Designing a minibinder against the core-binding domain of Rickettsia africae XerC

The binder covers a mostly helical surface on the core-binding (CB) domain of the tyrosine recombinase XerC from Rickettsia africae, where aliphatic and aromatic side chains lie among serines, threonines and charged residues. It is a 75-residue minibinder that meets this surface with its first and third helices.

Target sequence: TSIQALINKWQKYLVLQRNYSNHTVISYNNDLKHFLEFMNYYNSELVTINHIKTADIRLIRSWLAKRNCDNFTASSISRGLSAVKNFYRFLE

Starting binder: NPPPPGRIYGMYQALKVILKAQQKEYLANLREQAKDIDHPEIKQLLKDIKEYIENDDGDEAQEAIMRVEELLAQQ

The two are predicted to dock like this:
């Protein structure tokens, strides 16, 4: 699908252009999956390319609020933010 | 003059700001976790993280954070 193709291209970008360690690549992939799952919840439908393109700071703050309510660690929240930031840099 | 940035660039910029704030808070937590640990690499990485955050090098800060976490897990 177009979402999966985008994710595959991003994974190659992490390895080939950013030269991240295997551990970082695996962690960021998992973090992006969790973010996309949150987008499914936030938008009440399977995430689309349009959802990704039109996402704004309200979605990010809702995501963080839910993470805090769900007792995710500061470590996992920081890593997740870094992964999603990297994803949006790649999309640019 | 360049055109205004699009929504993706705006989201990237917002994420940079939010991440920087989160990394500052987490650095304080990491320093507390490490305060009684005599480990030269951890001490140096904590200094590097502070400098990376101050210089808006969020990717480098995150990599160093993950390295500190790995070393702390070995203690």
């Amino acid at each position: 699908t177009s979402i999966q193709a985008l994710i595959n291209k991003w994974q190659k970008y992490l390895v080939l252009q950013r030269n991240y360690s295997n551990h970082t690549v695996i962690s960021y992939n998992n973090d992006l999956k969790h973010f996309l799952e949150f987008m499914n919840y936030y938008n009440s439908e399977l995430v689309t390319i349009n959802h990704i393109k039109t996402a704004d700071i309200r979605l990010i703050r809702s995501w963080l609020a839910k993470r805090n309510c769900d007792n995710f660690t500061a470590s996992s929240i920081s890593r997740g933010l870094s992964a999603v930031k990297n994803f949006y840099r790649f999309l640019e | 003059n360049p055109p205004p940035p699009g929504r993706i660039y705006g989201m990237y910029q917002a994420l940079k700001v939010i991440l920087k704030a989160q990394q500052k808070e987490y650095l304080a937590n990491l320093r507390e976790q490490a305060k009684d640990i005599d480990h030269p690499e951890i001490k140096q990485l904590l200094k590097d993280i502070k400098e990376y955050i101050e210089n808006d090098d969020g990717d480098e800060a995150q990599e160093a954070i993950m390295r500190v976490e790995e070393l702390l897990a070995q203690q």

All structures and binding effects described here come from computation, with no experiment behind them. Each candidate is made by changing the incumbent, meaning the best binder so far, and is then compared with it.

1. I65S leaves predicted affinity about where it is. The isoleucine, in helix 3, only grazes target S78, and the serine has no lasting contact with the target. There is apparently little interface to lose here, and the starting design remains the incumbent.

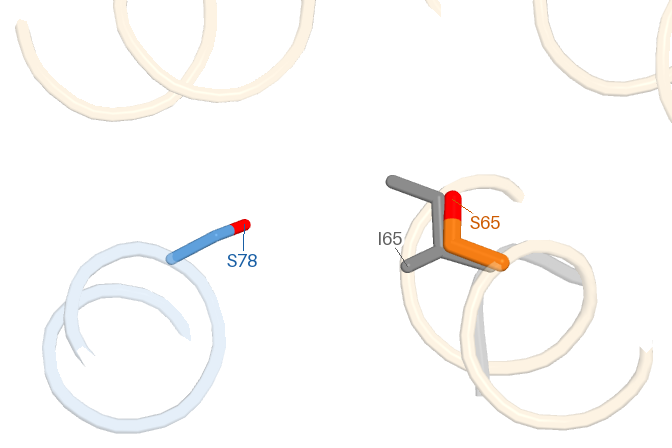
I65S beside target S78, with the old side chain in gray, the new one in orange and the target residue in blue. These views use one predicted model apiece and draw its polar contacts as dashes; a bond that most other predictions lack is treated as absent in the text.

2. A14V, L19Q and Y26V, all in helix 1, together give a predicted gain. V14 rests against target I57, which the smaller alanine hardly reaches. Q19 gives up leucine's contact with target L81 but hydrogen bonds to S82 and K85, while V26 keeps target A74 and loses S75. Binder Q22 also gains a hydrogen bond to the backbone of target A74. Better nonpolar coverage of I57 is a plausible contributor, though this candidate cannot separate the changes. All three are carried forward.

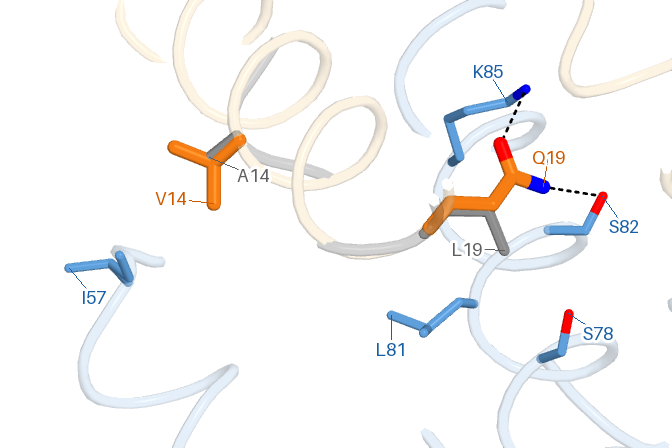
L19Q and A14V with target I57, S78, L81, S82 and K85.

3. The combination of M11P, Q19V and M66D is predicted to destabilize the complex. P11 retains target A55 and Y88 but lacks methionine's reach to D56 and I60, and proline can also distort a helix. V19 cannot make glutamine's side-chain hydrogen bonds, and the short D66 loses target R79 despite its complementary charge. Any of these could account for the loss, and none is kept.

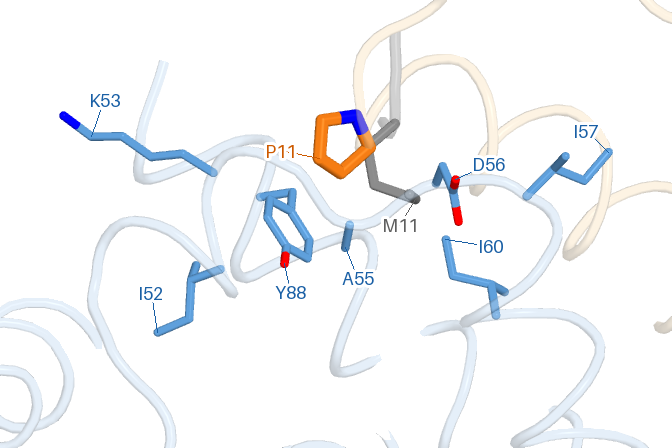
M11P among target residues including A55, D56, I60 and Y88.

4. With M11Y, V14W and E69Q, predicted affinity is far lower. Y11 leaves methionine's site among target A55, D56, I60 and Y88 and touches I57 instead, while W14 spreads over target I57, I60 and R61. Q69 preserves the hydrogen bond to target S75. The likeliest reading is that large rings on neighboring helical turns disturb the seating of helix 1, although neither is tested alone. The incumbent stays.

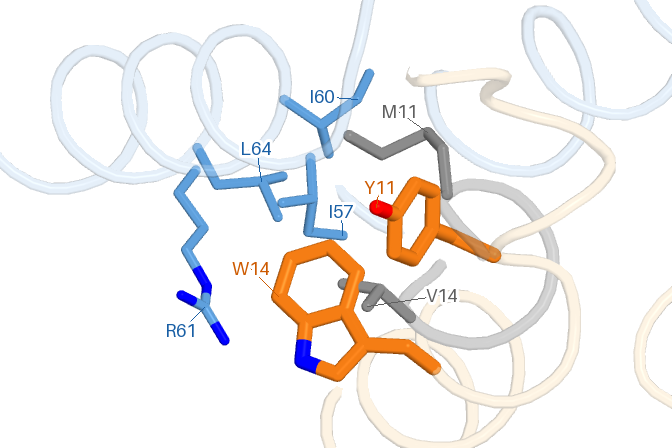
M11Y and V14W near target I57, I60, R61 and L64, with the old binder laid onto the new pose.

5. A candidate carrying Y9H, E63H and E69Q is expected to be a weaker binder. H9 adds a hydrogen bond to target E92, and Q69 still bonds to target S75. H63, however, scarcely reaches the target, whereas the glutamate lies against its Y20 and hydrogen bonds to its T24. Binder Q22 also loses its hold on target A74 and I77. Position 63 is a reasonable but unproven suspect, and the set is dropped.

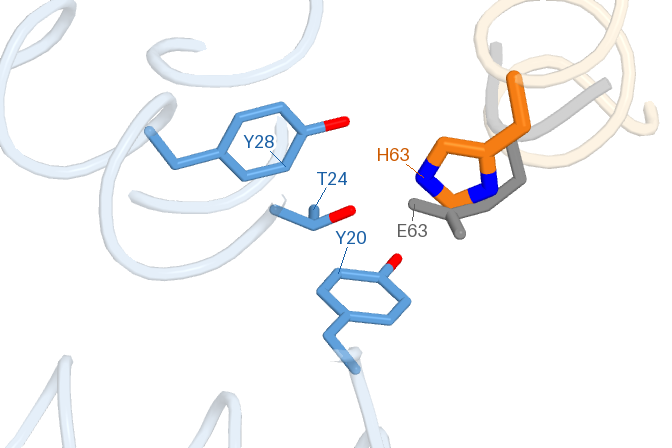
E63H with target Y20, T24 and Y28.

6. Q22E makes no appreciable difference to predicted affinity. The glutamine, in helix 1, donates a hydrogen bond to the backbone of target A74, which a charged glutamate cannot do. E22 nevertheless touches A74 and still lies along target I77, S78 and L81, suggesting that this bond is dispensable. The incumbent keeps Q22.

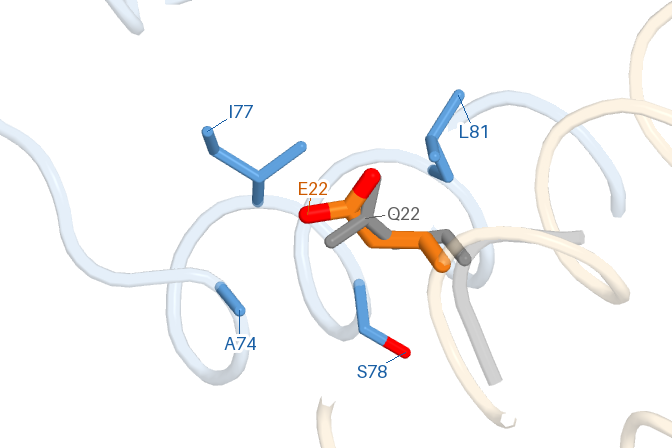
Q22E with target A74, I77, S78 and L81.

7. E63Q brings a slight predicted gain. This helix 3 residue keeps its contact with target Y20 and its hydrogen bond to T24, and now bonds to target Y28 too. An amide has nearly the shape of a carboxylate but can donate as well as accept hydrogen bonds, which may suit these hydroxyl groups better. The gain comes even though binder D59 loses its salt bridge to target R89. Q63 joins the incumbent.

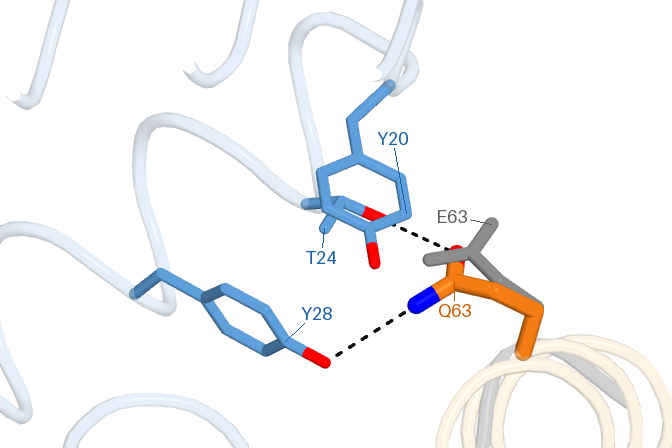
E63Q with target Y20, T24 and Y28.

8. By the model, Q22T is about as likely to bind as the incumbent. The shorter threonine holds on to target S78 and L81 but loses I77 and the backbone bond to A74. Binder P2 and P3 meanwhile meet target K53. Either such small shifts compensate or glutamine's extra reach matters little, and the change is not adopted.

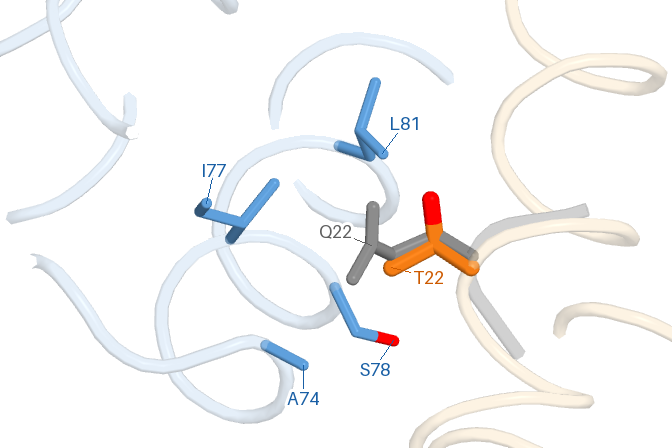
Q22T with target A74, I77, S78 and L81.

9. M11V is predicted neither to stabilize nor to destabilize the complex. Valine loses target D56 but keeps A55, I60 and Y88, the nonpolar part of methionine's site. The earlier proline and tyrosine, each accompanied by other changes, both lose I60. A smaller side chain therefore seems adequate provided it still covers this patch. M11 stays.

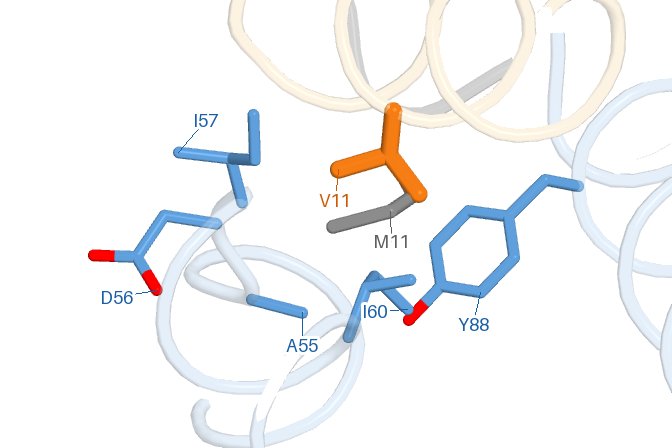
M11V with target A55, D56, I57, I60 and Y88.

10. Y12E, Q19M and E69T together produce no clear predicted gain or loss. E12 replaces tyrosine's hydrogen bond to target R89 with a salt bridge, but sits near the like charge of target E92. M19 trades hydrogen bonds for contact with target L81, and T69 loses the bond to target S75. Favorable and unfavorable effects may cancel, or all may be small. The incumbent is unchanged.

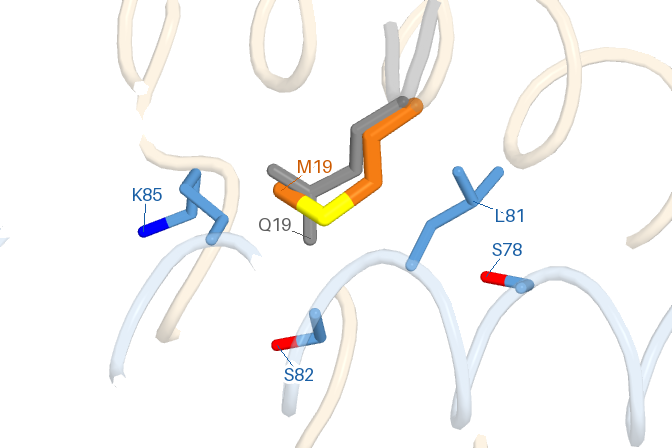
Q19M with target S78, L81, S82 and K85.

11. Q19W is expected to be a much weaker binder. Tryptophan touches target L81, S82 and K85 and keeps a hydrogen bond to S82, though not to K85. Farther along helix 1, binder Q22 loses target I77 and binder E25 loses target A74. The local contacts alone do not explain so large a drop, but the rigid ring may be too bulky for the helix to settle closely. It is not kept.

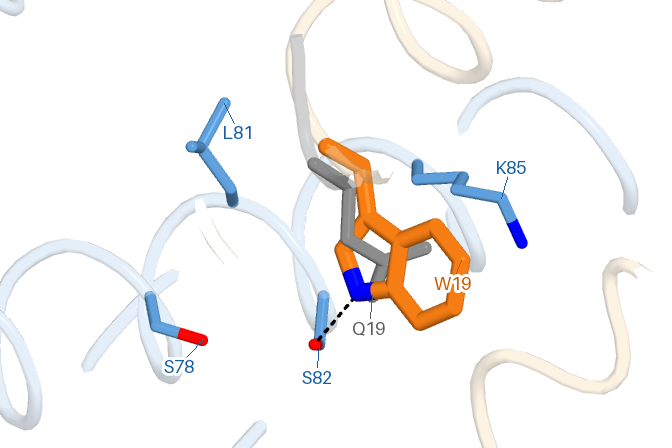
Q19W with target S78, L81, S82 and K85.

12. Predicted affinity holds steady with R7S. The arginine, early in helix 1, leans on target T54, while serine only brushes target K53 and A55. Elsewhere, binder D59 regains its salt bridge to target R89. The arginine's contact appears minor or easily offset, and with no gain from replacing it, R7 remains.

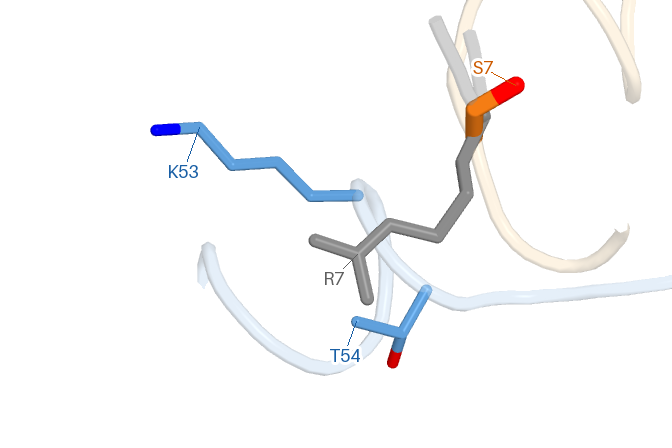
R7S with target K53 and T54.

13. M66W causes a large predicted loss. Methionine reaches from helix 3 to target T24 and R79, whereas tryptophan leaves R79 and lies against target H23, T24 and S27. Nearby, binder Q63 loses its contact with target Y20. A flexible chain probably fits this space in a way the broad ring cannot, so M66 is retained.

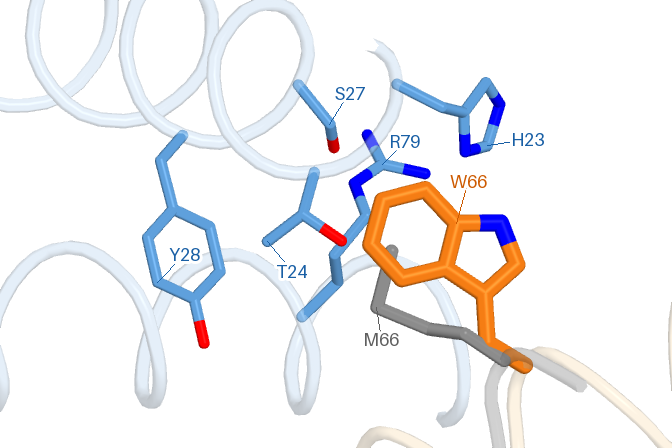
M66W with target H23, T24, S27, Y28 and R79.

14. Combining L15W, Q22T and N29Y makes the candidate far less likely to bind, by the model. L15 sits among target I60, V84, K85 and Y88; tryptophan loses Y88 and picks up L81, and contacts around the binder's N-terminus rearrange. T22 again keeps target S78 and L81, and Y29 lacks even asparagine's faint contact with target A74. Since Q22T alone is neutral and position 29 is peripheral, crowding by W15 is the most plausible cause, though it is not isolated. All three are set aside.

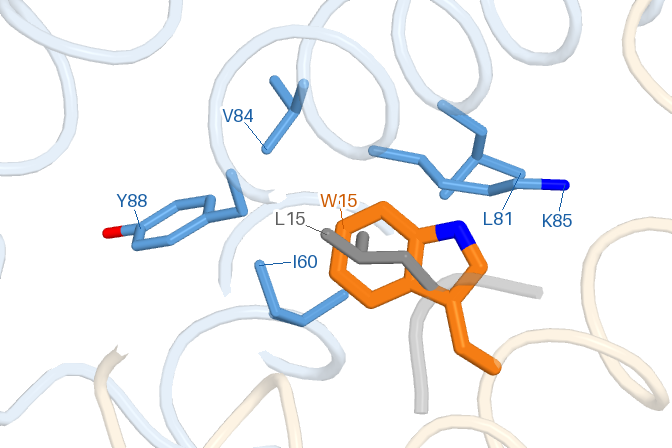
L15W with target I60, L81, V84, K85 and Y88.

15. I8P has essentially no predicted effect on binding. Isoleucine touches target K53, Y88, L91 and E92, and proline keeps none of these, so the contacts do not explain the result. Proline is often tolerated near the beginning of a helix, which may limit any structural cost. The incumbent retains I8.

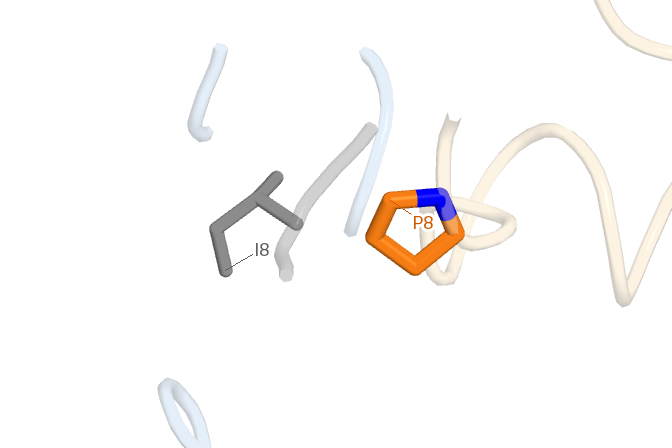
I8P with the old binder laid onto the new pose and no target residue close enough to draw.

16. Q19L, which restores the starting residue, is predicted to stabilize the complex slightly. Leucine gives up the hydrogen bonds to target S82 and K85 but still touches both, and adds S78 and L81. A compact nonpolar fit seems worth a little more here than those bonds, for which water competes. This also suggests that the gain in candidate 2 comes from A14V, Y26V or both, although the background now differs. L19 is carried forward.

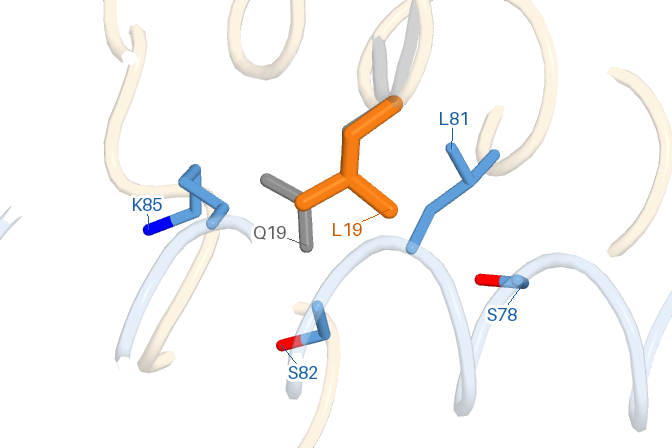
Q19L with target S78, L81, S82 and K85.

17. K16A is expected to bind about as well as the incumbent. The lysine, in helix 1, lies against target K85, which alanine hardly reaches. Contact between like-charged side chains probably offers little net benefit, so removing it costs little. K16 stays.

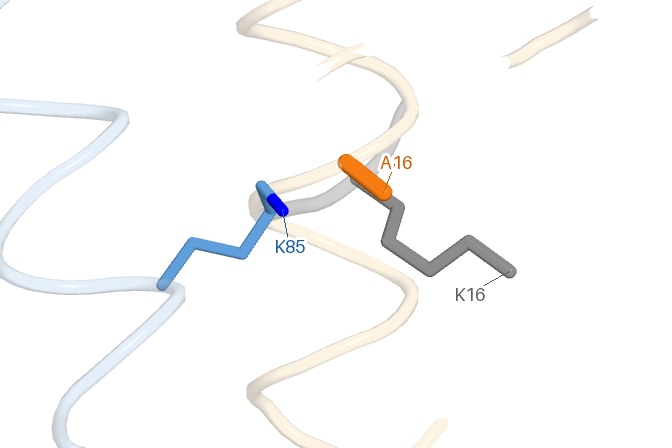
K16A beside target K85.

18. Y9G, L19E and M66E together lower predicted affinity. G9 all but loses target E92. E19 forms a salt bridge with target K85 and a hydrogen bond to S82, but gives up S78 and L81. E66 keeps target R79 and loses T24, while binder Q63 loses its hydrogen bonds to target T24 and Y28. The new charge pairing apparently cannot repay these losses, though no single change can be blamed. None is adopted.

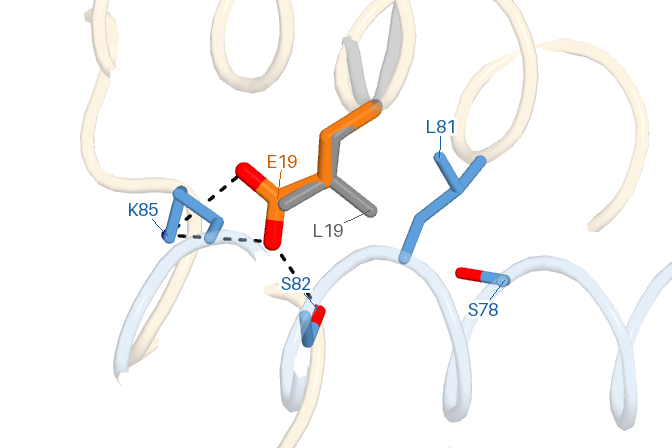
L19E with target S78, L81, S82 and K85.

The best design overall is candidate 16. It differs from the start by A14V, Y26V and E63Q, its predicted affinity is much higher, and its interface is modelled with confidence.

Final binder: NPPPPGRIYGMYQVLKVILKAQQKEVLANLREQAKDIDHPEIKQLLKDIKEYIENDDGDEAQQAIMRVEELLAQQ

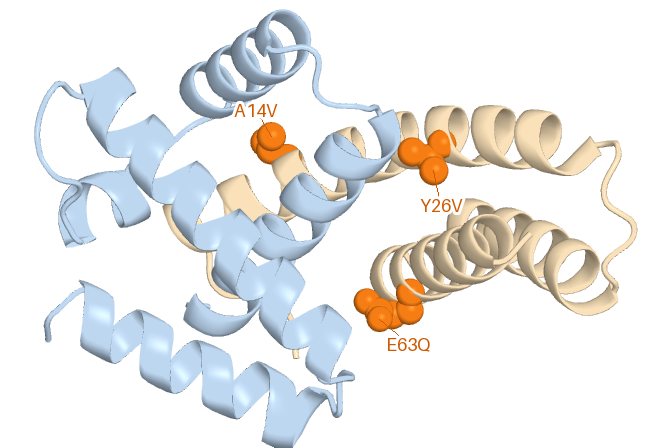
The whole final complex, with the target in pale blue, the binder in pale orange and side chains that differ from the start as orange spheres.

For this target, the predictions favor a helix 1 face of moderately sized nonpolar side chains. Binder M11, V14, L15, I18 and L19 cover the target strip formed by I57, I60, L81, V84, K85 and Y88. Methionine or valine serves at position 11, and leucine has a slight edge over glutamine at 19. The valines at 14 and 26 are supported only as a pair.

On helix 3, the favored design is more polar. A glutamine at 63 bonds to target T24 and Y28, and a flexible methionine at 66 spans target T24 and R79. Binder D59 pairs with target R18 and K85, and binder Q62 and E69 bond to target S78 and S75 respectively, although no single change tests these three residues. Binder positions 7, 8, 16, 22 and 65 tolerate the individual substitutions tried.

What the predictions disfavor most is bulk within the interface. Tryptophan at binder position 19 or 66 gives a large predicted loss on its own, and tryptophan at 14 or 15 appears in combinations that also fall far behind. Proline at 11, histidine at 63 and acidic residues at 19 or 66 call for caution too, with the weaker evidence that each appears only alongside other changes.